# Side-chain replacements in a nanobody against glucosyl-3-phosphoglycerate phosphatase

Target, glucosyl-3-phosphoglycerate phosphatase: MRLIMVRHGETTWNAEHRLQGHDNAPLSPRGIRQVQRFIDFAKAMEPDHVVVSDLGRTRQTASLLGYGDAPLDPRLREIDMGTWTGRVKHELEAERPHEYLAWRAGTFTPERGEPWADFCARIVDGLRDCLRKCNGDTLAIVHGGVIRAACHAFLGLPPSRVVPVTPGTATILSFDAADAPTARLEAYNIAAVTPDFDAPD

Starting nanobody (VHH): QLQLVESGGGLVQPGGSLRLSCEASGSTSNLNGMAWYRQAPGKQRELVAWIFRDGTPIYADSVKGRFTISRDNAKNTVYLQMNSLRPEDTAIYYCAALTAGRGLRELHWGKGTPVTVSS

Backbone model:
């Protein structure tokens, strides 16, 4: 049985290099095009179940992929970044370099933010429920942090050992059974979009 | 098949208010997302607000706290209440809609309604 995780298309805050968390910045024009080019790949997966994070960007992505009525699961939200929400990444890195690196590694929690361990626990809880319910292939429309948490929990790959997940890409894990403690990696960060530097379509 | 007709645009002074309406007709079964976009002269079309079928909204940063999107699913109509208007809000405002289902993957557009905020 497969877990197919799709990171939403680029948002306006992604384009501005701002940390997003639970804020609902919309998809950028580039993000919409990324998702539109991914449609045929998503269809080819033939999922038995579709689940979507309840944040705006994943819901927009689901709508564009033809899954606008799919069930929402708030357990699959991005990590809550607390007071770092909306901050520019380069400014944080310059101002608080040790804390920024520790946050990237899952060992620092911004004020009012969500600890990595708590984040992983709710992601595992949500994804396992999907695997148990469908007894087949699950398509989850989620966030970069969620995909990294799943890789950590199911593959033993801590967030410091993987490259960032690109918007509009898929990551695929294979499970022998819904309750299997670990998975195998089938694909990571597969792109269905080419760069588009200029035009709104 | 699907047609979107905007209304309510016009000329208004800075600080004023306007309410835009967009009615969908034709193939309106399973409307999913509805939205307002705008395009100022010489600029790219940008999202103003999006609203899901269940009424949950998304706003661009530039309009948060000033604009409110709403919809009436029975009438297939989306509204944009625009308060505290600024000269930067001057644009042609376009209604957009996305139909539900696996076969429909692009936004459908209205012809637009002009909004001018003169200072």
């Amino acid at each position: 049985m497969r877990l197919i995780m799709v990171r939403h298309g680029e948002t306006t805050w992604n384009a501005e290099h701002r940390l997003q968390g639970h804020d609902n910045a919309p998809l950028s024009p580039r993000g919409i095009r990324q998702v539109q080019r991914f449609i045929d790949f998503a269809k080819a997966m033939e999922p038995d179940h579709v689940v979507v994070s309840d944040l705006g960007r994943t819901r927009q992505t689901a709508s564009l992929l033809g899954y606008g009525d799919a069930p929402l699961d708030p357990r699959l939200r991005e990590i809550d970044m607390g007071t770092w929400t909306g901050r520019v990444k380069h400014e944080l890195e310059a101002e608080r370099p040790h804390e920024y690196l520790a946050w990237r590694a899952g060992t620092f929690t911004p004020e009012r933010g969500e600890p990595w361990a708590d984040f992983c626990a709710r992601i595992v809880d949500g994804l396992r429920d999907c695997l148990r319910k469908c007894n087949g292939d699950t398509l989850a429309i989620v966030h970069g942090g969620v995909i990294r948490a799943a890789c950590h929990a199911f593959l033993g790959l801590p967030p410091s050992r993987v490259v960032p997940v690109t918007p509009g890409t898929a990551t695929i894990l294979s499970f022998d059974a819904a309750d299997a403690p670990t998975a195998r990696l089938e694909a990571y960060n597969i792109a269905a979009v080419t760069p588009d530097f200029d035009a709104p379509d | 098949q699907l047609q979107l007709v905007e209304s309510g645009g016009g000329l208004v002074q800075p600080g004023g208010s306007l309410r835009l309406s967009c009615e969908a007709s034709g193939s309106t079964s399973n409307l999913n997302g509805m939205a307002w976009y705008r395009q100022a002269p010489g600029k790219q079309r940008e999202l103003v607000a999006w609203i899901f079928r269940d009424g949950t909204p998304i706003y661009a940063d530039s309009v948060k706290g000033r604009f409110t999107i709403s919809r009436d699913n029975a009438k297939n109509t989306v509204y944009l209440q625009m308060n505290s208007l600024r000269p930067e809000d001057t644009a042609i405002y376009y209604c957009a809609a996305l139909t539900a289902g696996r076969g429909l993957r692009e936004l459908h557009w209205g012809k637009g309604t002009p909004v001018t905020v003169s200072s």

The site is mostly helical. Its center is the target stretch carrying Gly56, Arg59, Gln60, Ser63 and Leu64, flanked by loops bearing Pro26 and Asp69. The binder's CDR2 covers much of this surface, CDR1 reaches Ser63, Gly68 and Asp69, and CDR3 lies by Leu64 and Lys43. The framework meets target Trp13, Arg18, Asp23 and Pro26.

All structures and binding outcomes here are computed predictions, not measurements. Numbering is sequential along each chain and follows no antibody scheme. Each mutant is made from, and compared with, the best design so far, called the template.

## Asp54 to Ile and Ile58 to Phe

If Asp54 were replaced by Ile and Ile58 by Phe, binding would probably be severely compromised. In the template's CDR2, Asp54 forms a salt bridge with target Arg59, and Ile58 rests against target Pro26, Gly56 and Gln60. The mutant cannot be placed reliably, so the lost charge, the bulkier ring or both could be responsible.

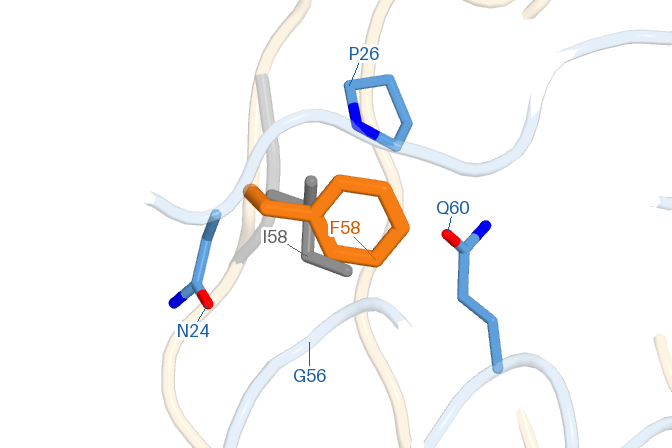
Ile58 to Phe, overlaid on the template's pose, with the old side chain gray, the new one orange, and target Asn24, Pro26, Gly56 and Gln60 blue. Dashes in these pictures mark polar contacts in a single prediction; the text goes by what most predictions agree on, which may be fewer bonds.

## Asn32 to Lys

Computationally, the mutant carrying Asn32 to Lys binds far less favorably than the template. This CDR1 asparagine hydrogen-bonds to target Ser63, Asp69 and the backbone of Gly68. Lysine yields no dependable complex despite the nearby acid, perhaps because it is too long for the space the short amide occupies.

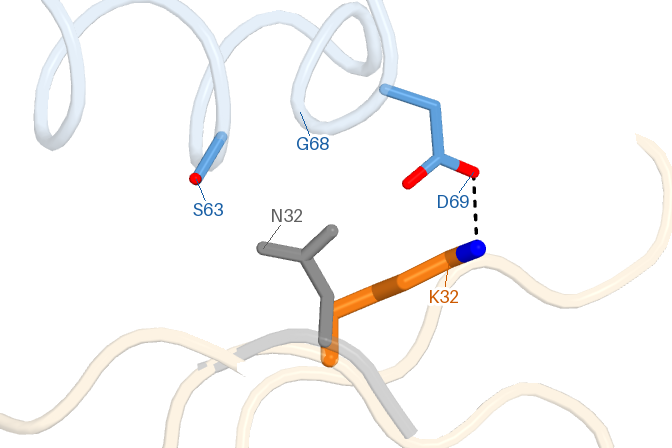
Asn32 to Lys beside target Ser63, Gly68 and Asp69.

## Pro57 to Ala and Arg105 to Val

According to the model, Pro57 to Ala with Arg105 to Val likely enhances binding greatly. Position 57 in CDR2 has no stable target contact with either residue. In CDR3, Arg105 lies against target Ile39 but brings its positive charge close to target Lys43, whereas Val105 settles on target Leu64. The backbone of binder Gly103 now hydrogen-bonds to Lys43, binder Ile58 gains target Asn24, and binder Phe52 loses target Gly56.

Relief of repulsion and a new hydrophobic contact are plausible causes, although neither replacement is tested alone. This mutant becomes the template.

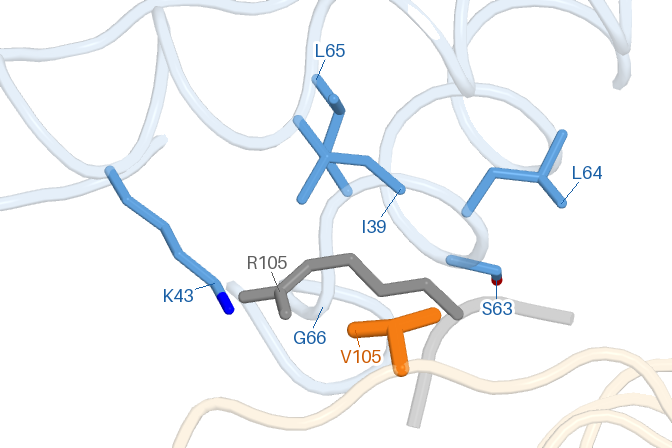
Arg105 to Val among target Ile39, Lys43, Leu64 and Gly66.

## Ile58 to Thr

With Ile58 changed to Thr, the binder is predicted to bind far more weakly than the template. Ile58 now fits among target Asn24, Pro26, Gly56 and Gln60. Threonine keeps the branched shape but is smaller and polar, so it probably fills this spot poorly. No trustworthy pose emerges to confirm that.

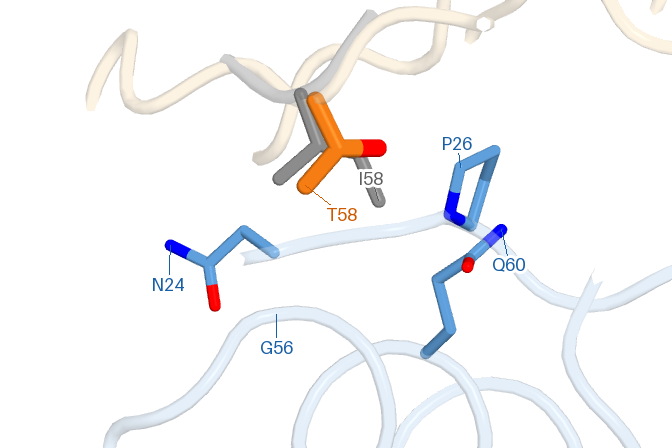
Ile58 to Thr with target Asn24, Pro26, Gly56 and Gln60.

## Arg53 to Asn

If Arg53 were changed to Asn, binding would probably be about the same. The CDR2 arginine forms a salt bridge with target Asp69, which asparagine only grazes. The bridge thus seems dispensable when a small polar residue takes its place. The template keeps Arg53.

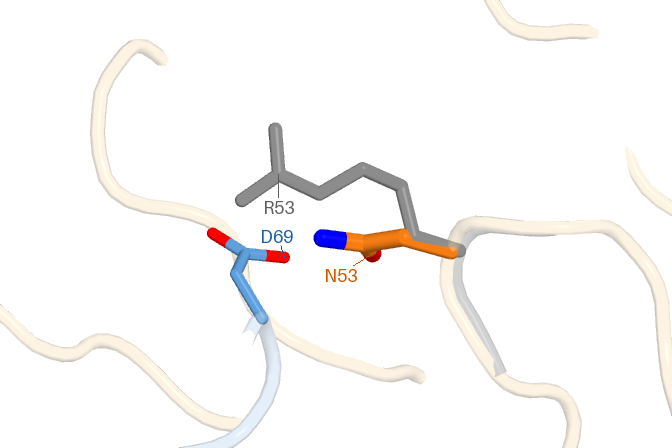
Arg53 to Asn near target Asp69.

## Trp50 to His and Arg53 to Tyr

In the computed comparison, Trp50 to His with Arg53 to Tyr fares far worse than the template. Trp50 in CDR2 lays its broad ring against target Gln60, while Arg53 pairs with target Asp69. Histidine offers less surface and tyrosine has no charge, but the mutant's placement is uncertain and the two effects cannot be separated.

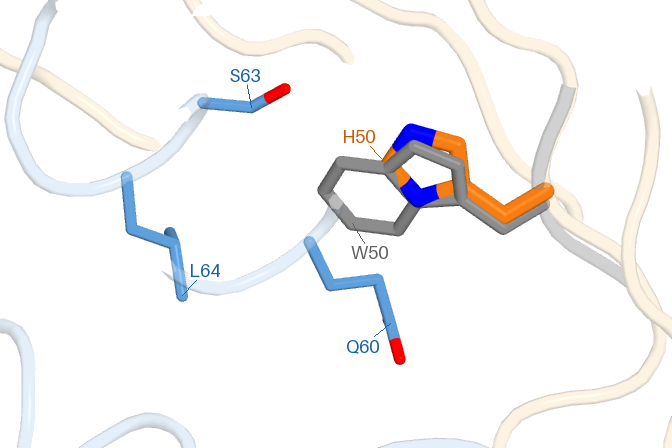
Trp50 to His with target Gln60, Ser63 and Leu64.

## Asn32 to His and Leu98 to Glu

The model suggests that Asn32 to His with Leu98 to Glu sharply diminishes binding. In this template Asn32 only brushes target Ser63, Gly68 and Asp69, as does histidine. Leu98 in CDR3 sits against target Ser63 and Leu64. Glutamate stays against Ser63 and hydrogen-bonds to it and to the Leu64 backbone, but gives up the packing with Leu64. Binder Ile58 also loses target Asn24.

Placing a charge beside a hydrophobic residue may cost more than the hydrogen bonds return, though the histidine could contribute too.

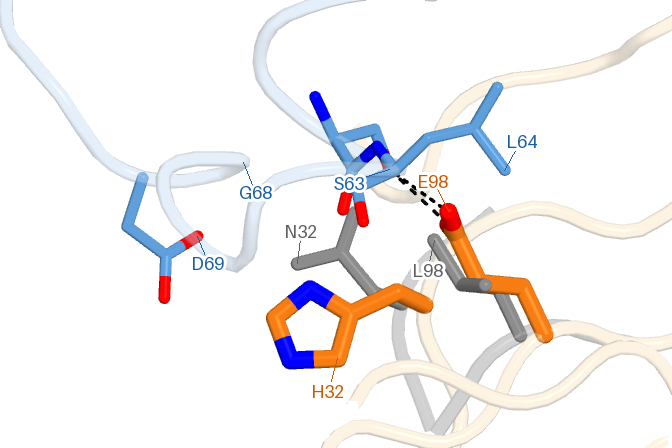
Leu98 to Glu and Asn32 to His with target Ser63, Leu64, Gly68 and Asp69.

## Gly103 to Arg

The Gly103 to Arg mutant is expected to bind about as strongly as the template. This CDR3 position hydrogen-bonds to target Lys43 through its backbone, and arginine preserves that bond without adding a contact. Gly103 stays.

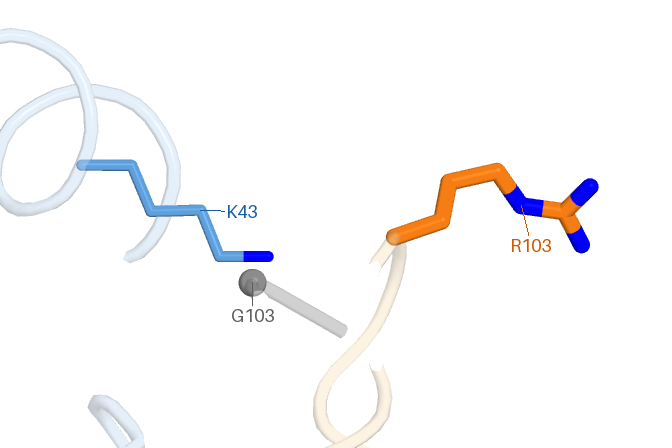
Gly103 to Arg at target Lys43, with the template overlaid on the mutant's pose.

## Ile58 to Phe

If Ile58 alone were changed to Phe, binding would probably be badly compromised. Isoleucine's fit against target Asn24, Pro26, Gly56 and Gln60 gives way to an unreliable pose, even with binder Asp54 intact. Since both a larger aromatic and a smaller polar residue fare poorly, the spot appears to select for shape as well as hydrophobicity.

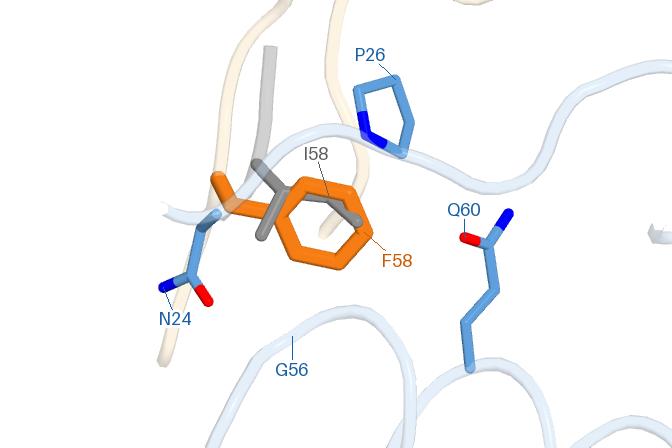
Ile58 to Phe among target Asn24, Pro26, Gly56 and Gln60.

## Arg102 to Gly

Computationally, the mutant carrying Arg102 to Gly binds more favorably than the template. Neither residue at this CDR3 position holds a lasting contact with the target, so the contacts do not explain the gain. Added loop freedom or reduced positive charge might help. Gly102 is carried forward.

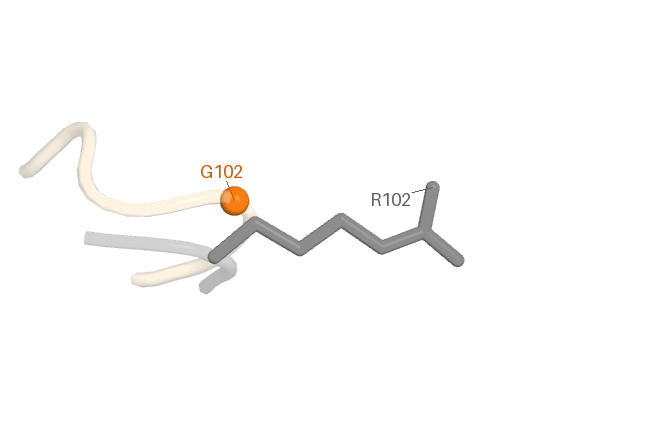
Arg102 to Gly, with no target residue close enough to draw.

## Phe52 to Tyr

From what the model says, Phe52 to Tyr likely diminishes binding greatly. The CDR2 phenylalanine presses against target Arg59 and Gln60. Tyrosine adds only a hydroxyl, yet leaves no convincing complex, which suggests that the tip of the ring has no room or partner for a polar group.

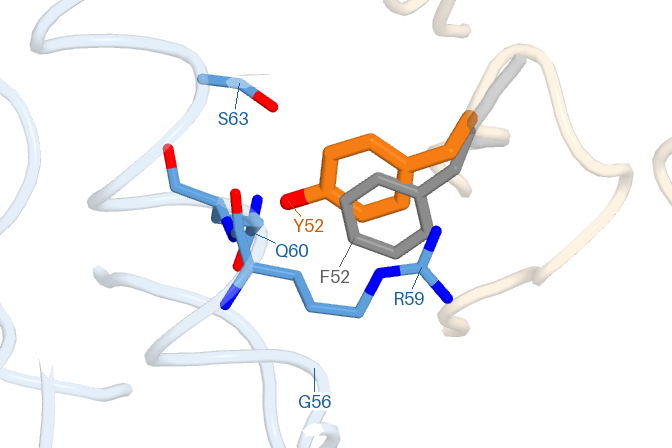
Phe52 to Tyr, overlaid on the template's pose, with target Gly56, Arg59, Gln60 and Ser63.

## Gly33 to Ser

With Gly33 changed to Ser, the binder is predicted to bind more strongly than the template. Glycine at this CDR1 position makes no persistent contact, while serine hydrogen-bonds to target Ser63. Its short side chain seems to reach a polar partner without crowding its neighbors. Ser33 joins the template.

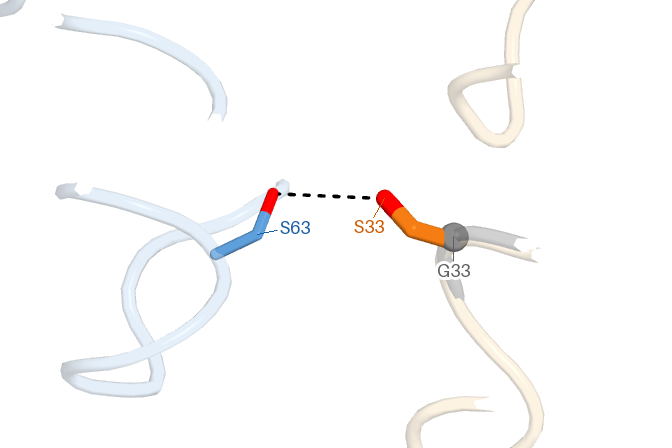
Gly33 to Ser beside target Ser63.

## Phe52 to Asn and Leu98 to His

If Phe52 became Asn and Leu98 became His, binding would probably suffer heavily. Both original residues cover the central helix, Phe52 at target Arg59 and Gln60, and Leu98 at target Ser63 and Leu64. More polar side chains presumably weaken that packing, but there is no reliable pose and neither replacement can be singled out.

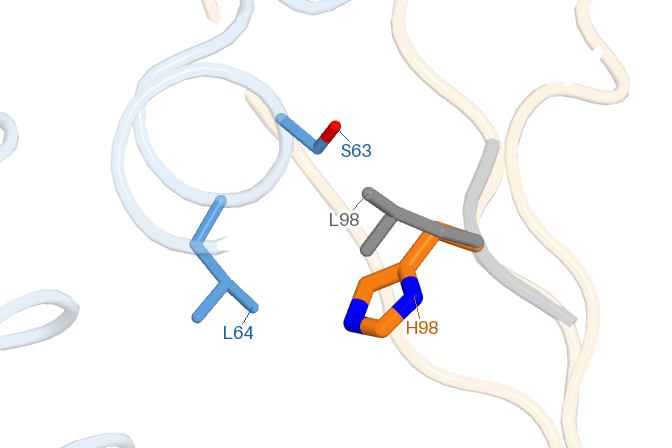
Leu98 to His, overlaid on the template's pose, with target Ser63 and Leu64.

## Trp50 to His and Phe52 to Leu

Modeled binding for Trp50 to His with Phe52 to Leu is far less favorable than the template's. Trp50 by now touches both Gln60 and Leu64 of the target, next to Phe52 on Arg59 and Gln60. The mutant has no well-defined position on the target. Shrinking both aromatic residues probably leaves too little surface against the helix.

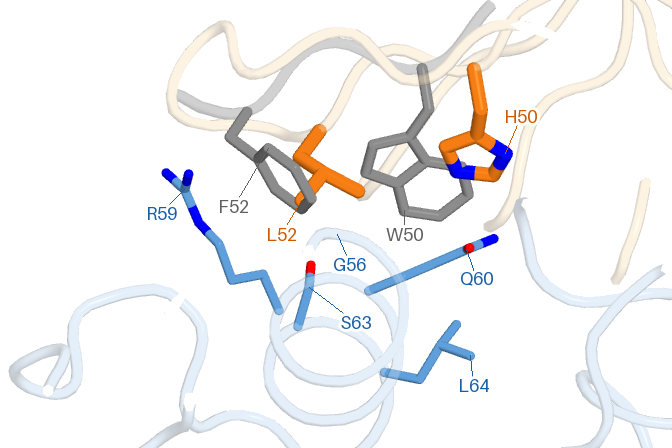
Phe52 to Leu and Trp50 to His with target Arg59, Gln60, Ser63 and Leu64.

## Tyr59 to His and Gly103 to Leu

The model indicates that Tyr59 to His with Gly103 to Leu likely diminishes binding. Tyr59 in CDR2 makes glancing contact with target Pro26, which histidine does not maintain. Leu103 keeps the backbone bond to target Lys43 and adds packing against it, while binder Ile58 loses target Asn24. A disturbance around Ile58 may outweigh the added contact, though either replacement could be the cause.

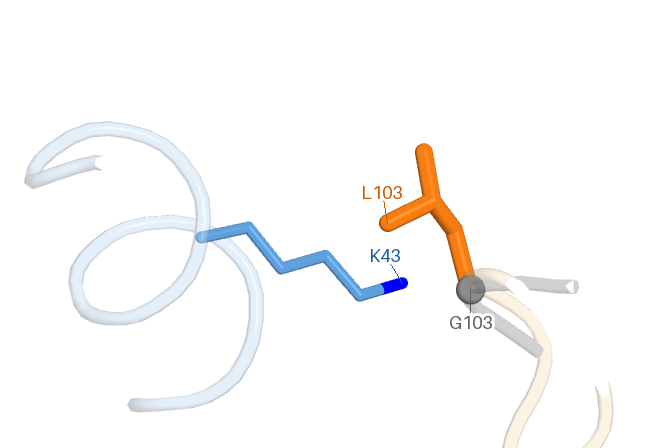
Gly103 to Leu beside target Lys43.

## Val105 to Trp

The Val105 to Trp mutant is expected to bind more weakly than the template. Valine contacts target Leu64, whereas tryptophan lies against target Gly66 instead. The large ring apparently cannot use valine's place, and glycine offers it little hydrophobic surface in exchange.

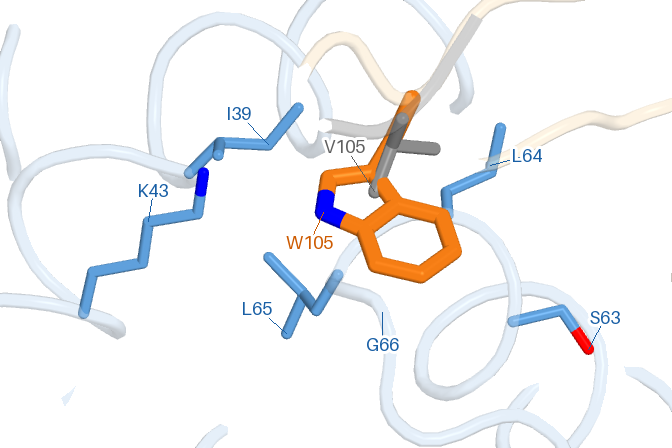
Val105 to Trp among target Ile39, Lys43, Leu64 and Gly66.

## Arg53 to Tyr

If Arg53 alone were changed to Tyr, binding would probably be compromised. The salt bridge to target Asp69 disappears, tyrosine finds no consistent partner, and binder Ser33 loses its hydrogen bond to target Ser63. Asparagine gives up the same bridge without a clear penalty in an earlier template, so the ring's bulk or its indirect effect on Ser33 is a likelier explanation than the lost charge alone.

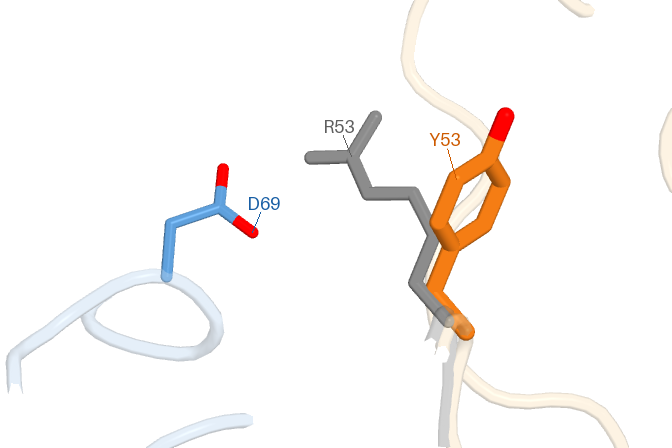
Arg53 to Tyr near target Asp69.

## Val105 to Asn

Computationally, the mutant carrying Val105 to Asn binds less favorably than the template. Asparagine leaves target Leu64 for target Ile39, and binder Asn32 regains contact with target Gly68. Of the residues tried at 105, only valine packs against Leu64, which supports a preference for a compact hydrophobic side chain.

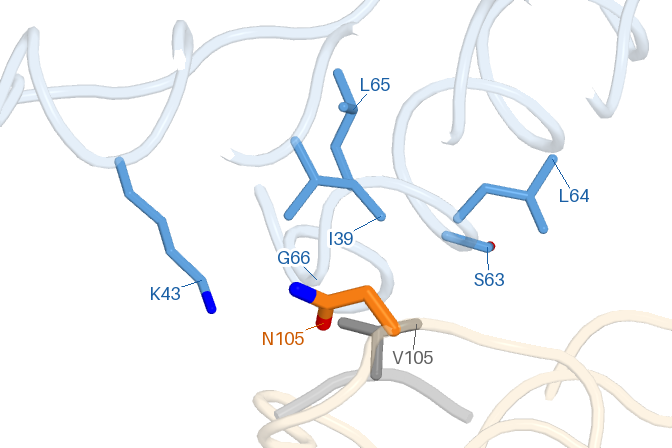
Val105 to Asn among target Ile39, Lys43, Leu64 and Gly66.

## The resulting design and what the target favors

The best design combines Gly33 to Ser, Pro57 to Ala, Arg102 to Gly and Arg105 to Val. Its predicted binding is far better than the starting nanobody's, and its interface is modeled with confidence.

Final nanobody: QLQLVESGGGLVQPGGSLRLSCEASGSTSNLNSMAWYRQAPGKQRELVAWIFRDGTAIYADSVKGRFTISRDNAKNTVYLQMNSLRPEDTAIYYCAALTAGGGLVELHWGKGTPVTVSS

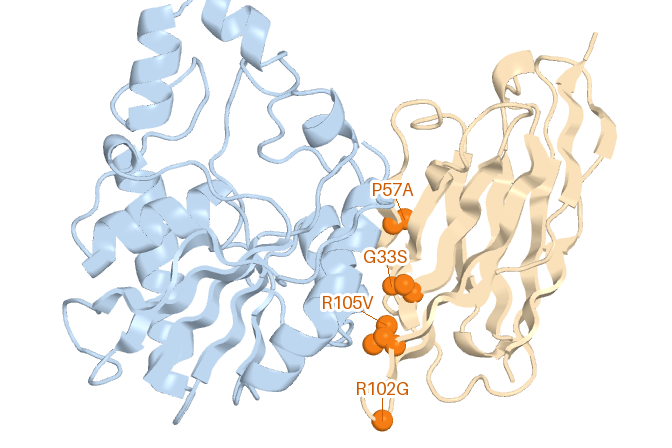
The final complex, with the target pale blue, the binder pale orange, and side chains that differ from the start as orange spheres.

The predictions favor a closely fitted hydrophobic core of binder Trp50, Phe52, Ile58 and Leu98 over the target helix from Gly56 to Leu64. Single replacements support phenylalanine at 52 and isoleucine at 58, while the case for tryptophan at 50 and leucine at 98 rests on paired changes. Beside this core, they favor a small hydrogen-bonding residue at 33 for target Ser63, a compact hydrophobic one at 105 for target Leu64, and glycine over arginine at 102. Glycine suffices at 103, where the backbone engages target Lys43.

Around these, binder Asp54 and Thr56 hold target Arg59, and binder Arg53 pairs with target Asp69, although asparagine appears tolerated there. In the framework, Leu47 meets target Pro26, Asp61 meets target Trp13 and Arg18, and Lys64 meets target Asp23; the importance of these framework contacts is untested.

The predictions argue against resizing the core residues or making them polar, against lysine at 32 or tyrosine at 53, and against bulky or polar residues at 105. Added hydrogen bonds or packing do not ensure better predicted binding when existing contacts are lost along the way.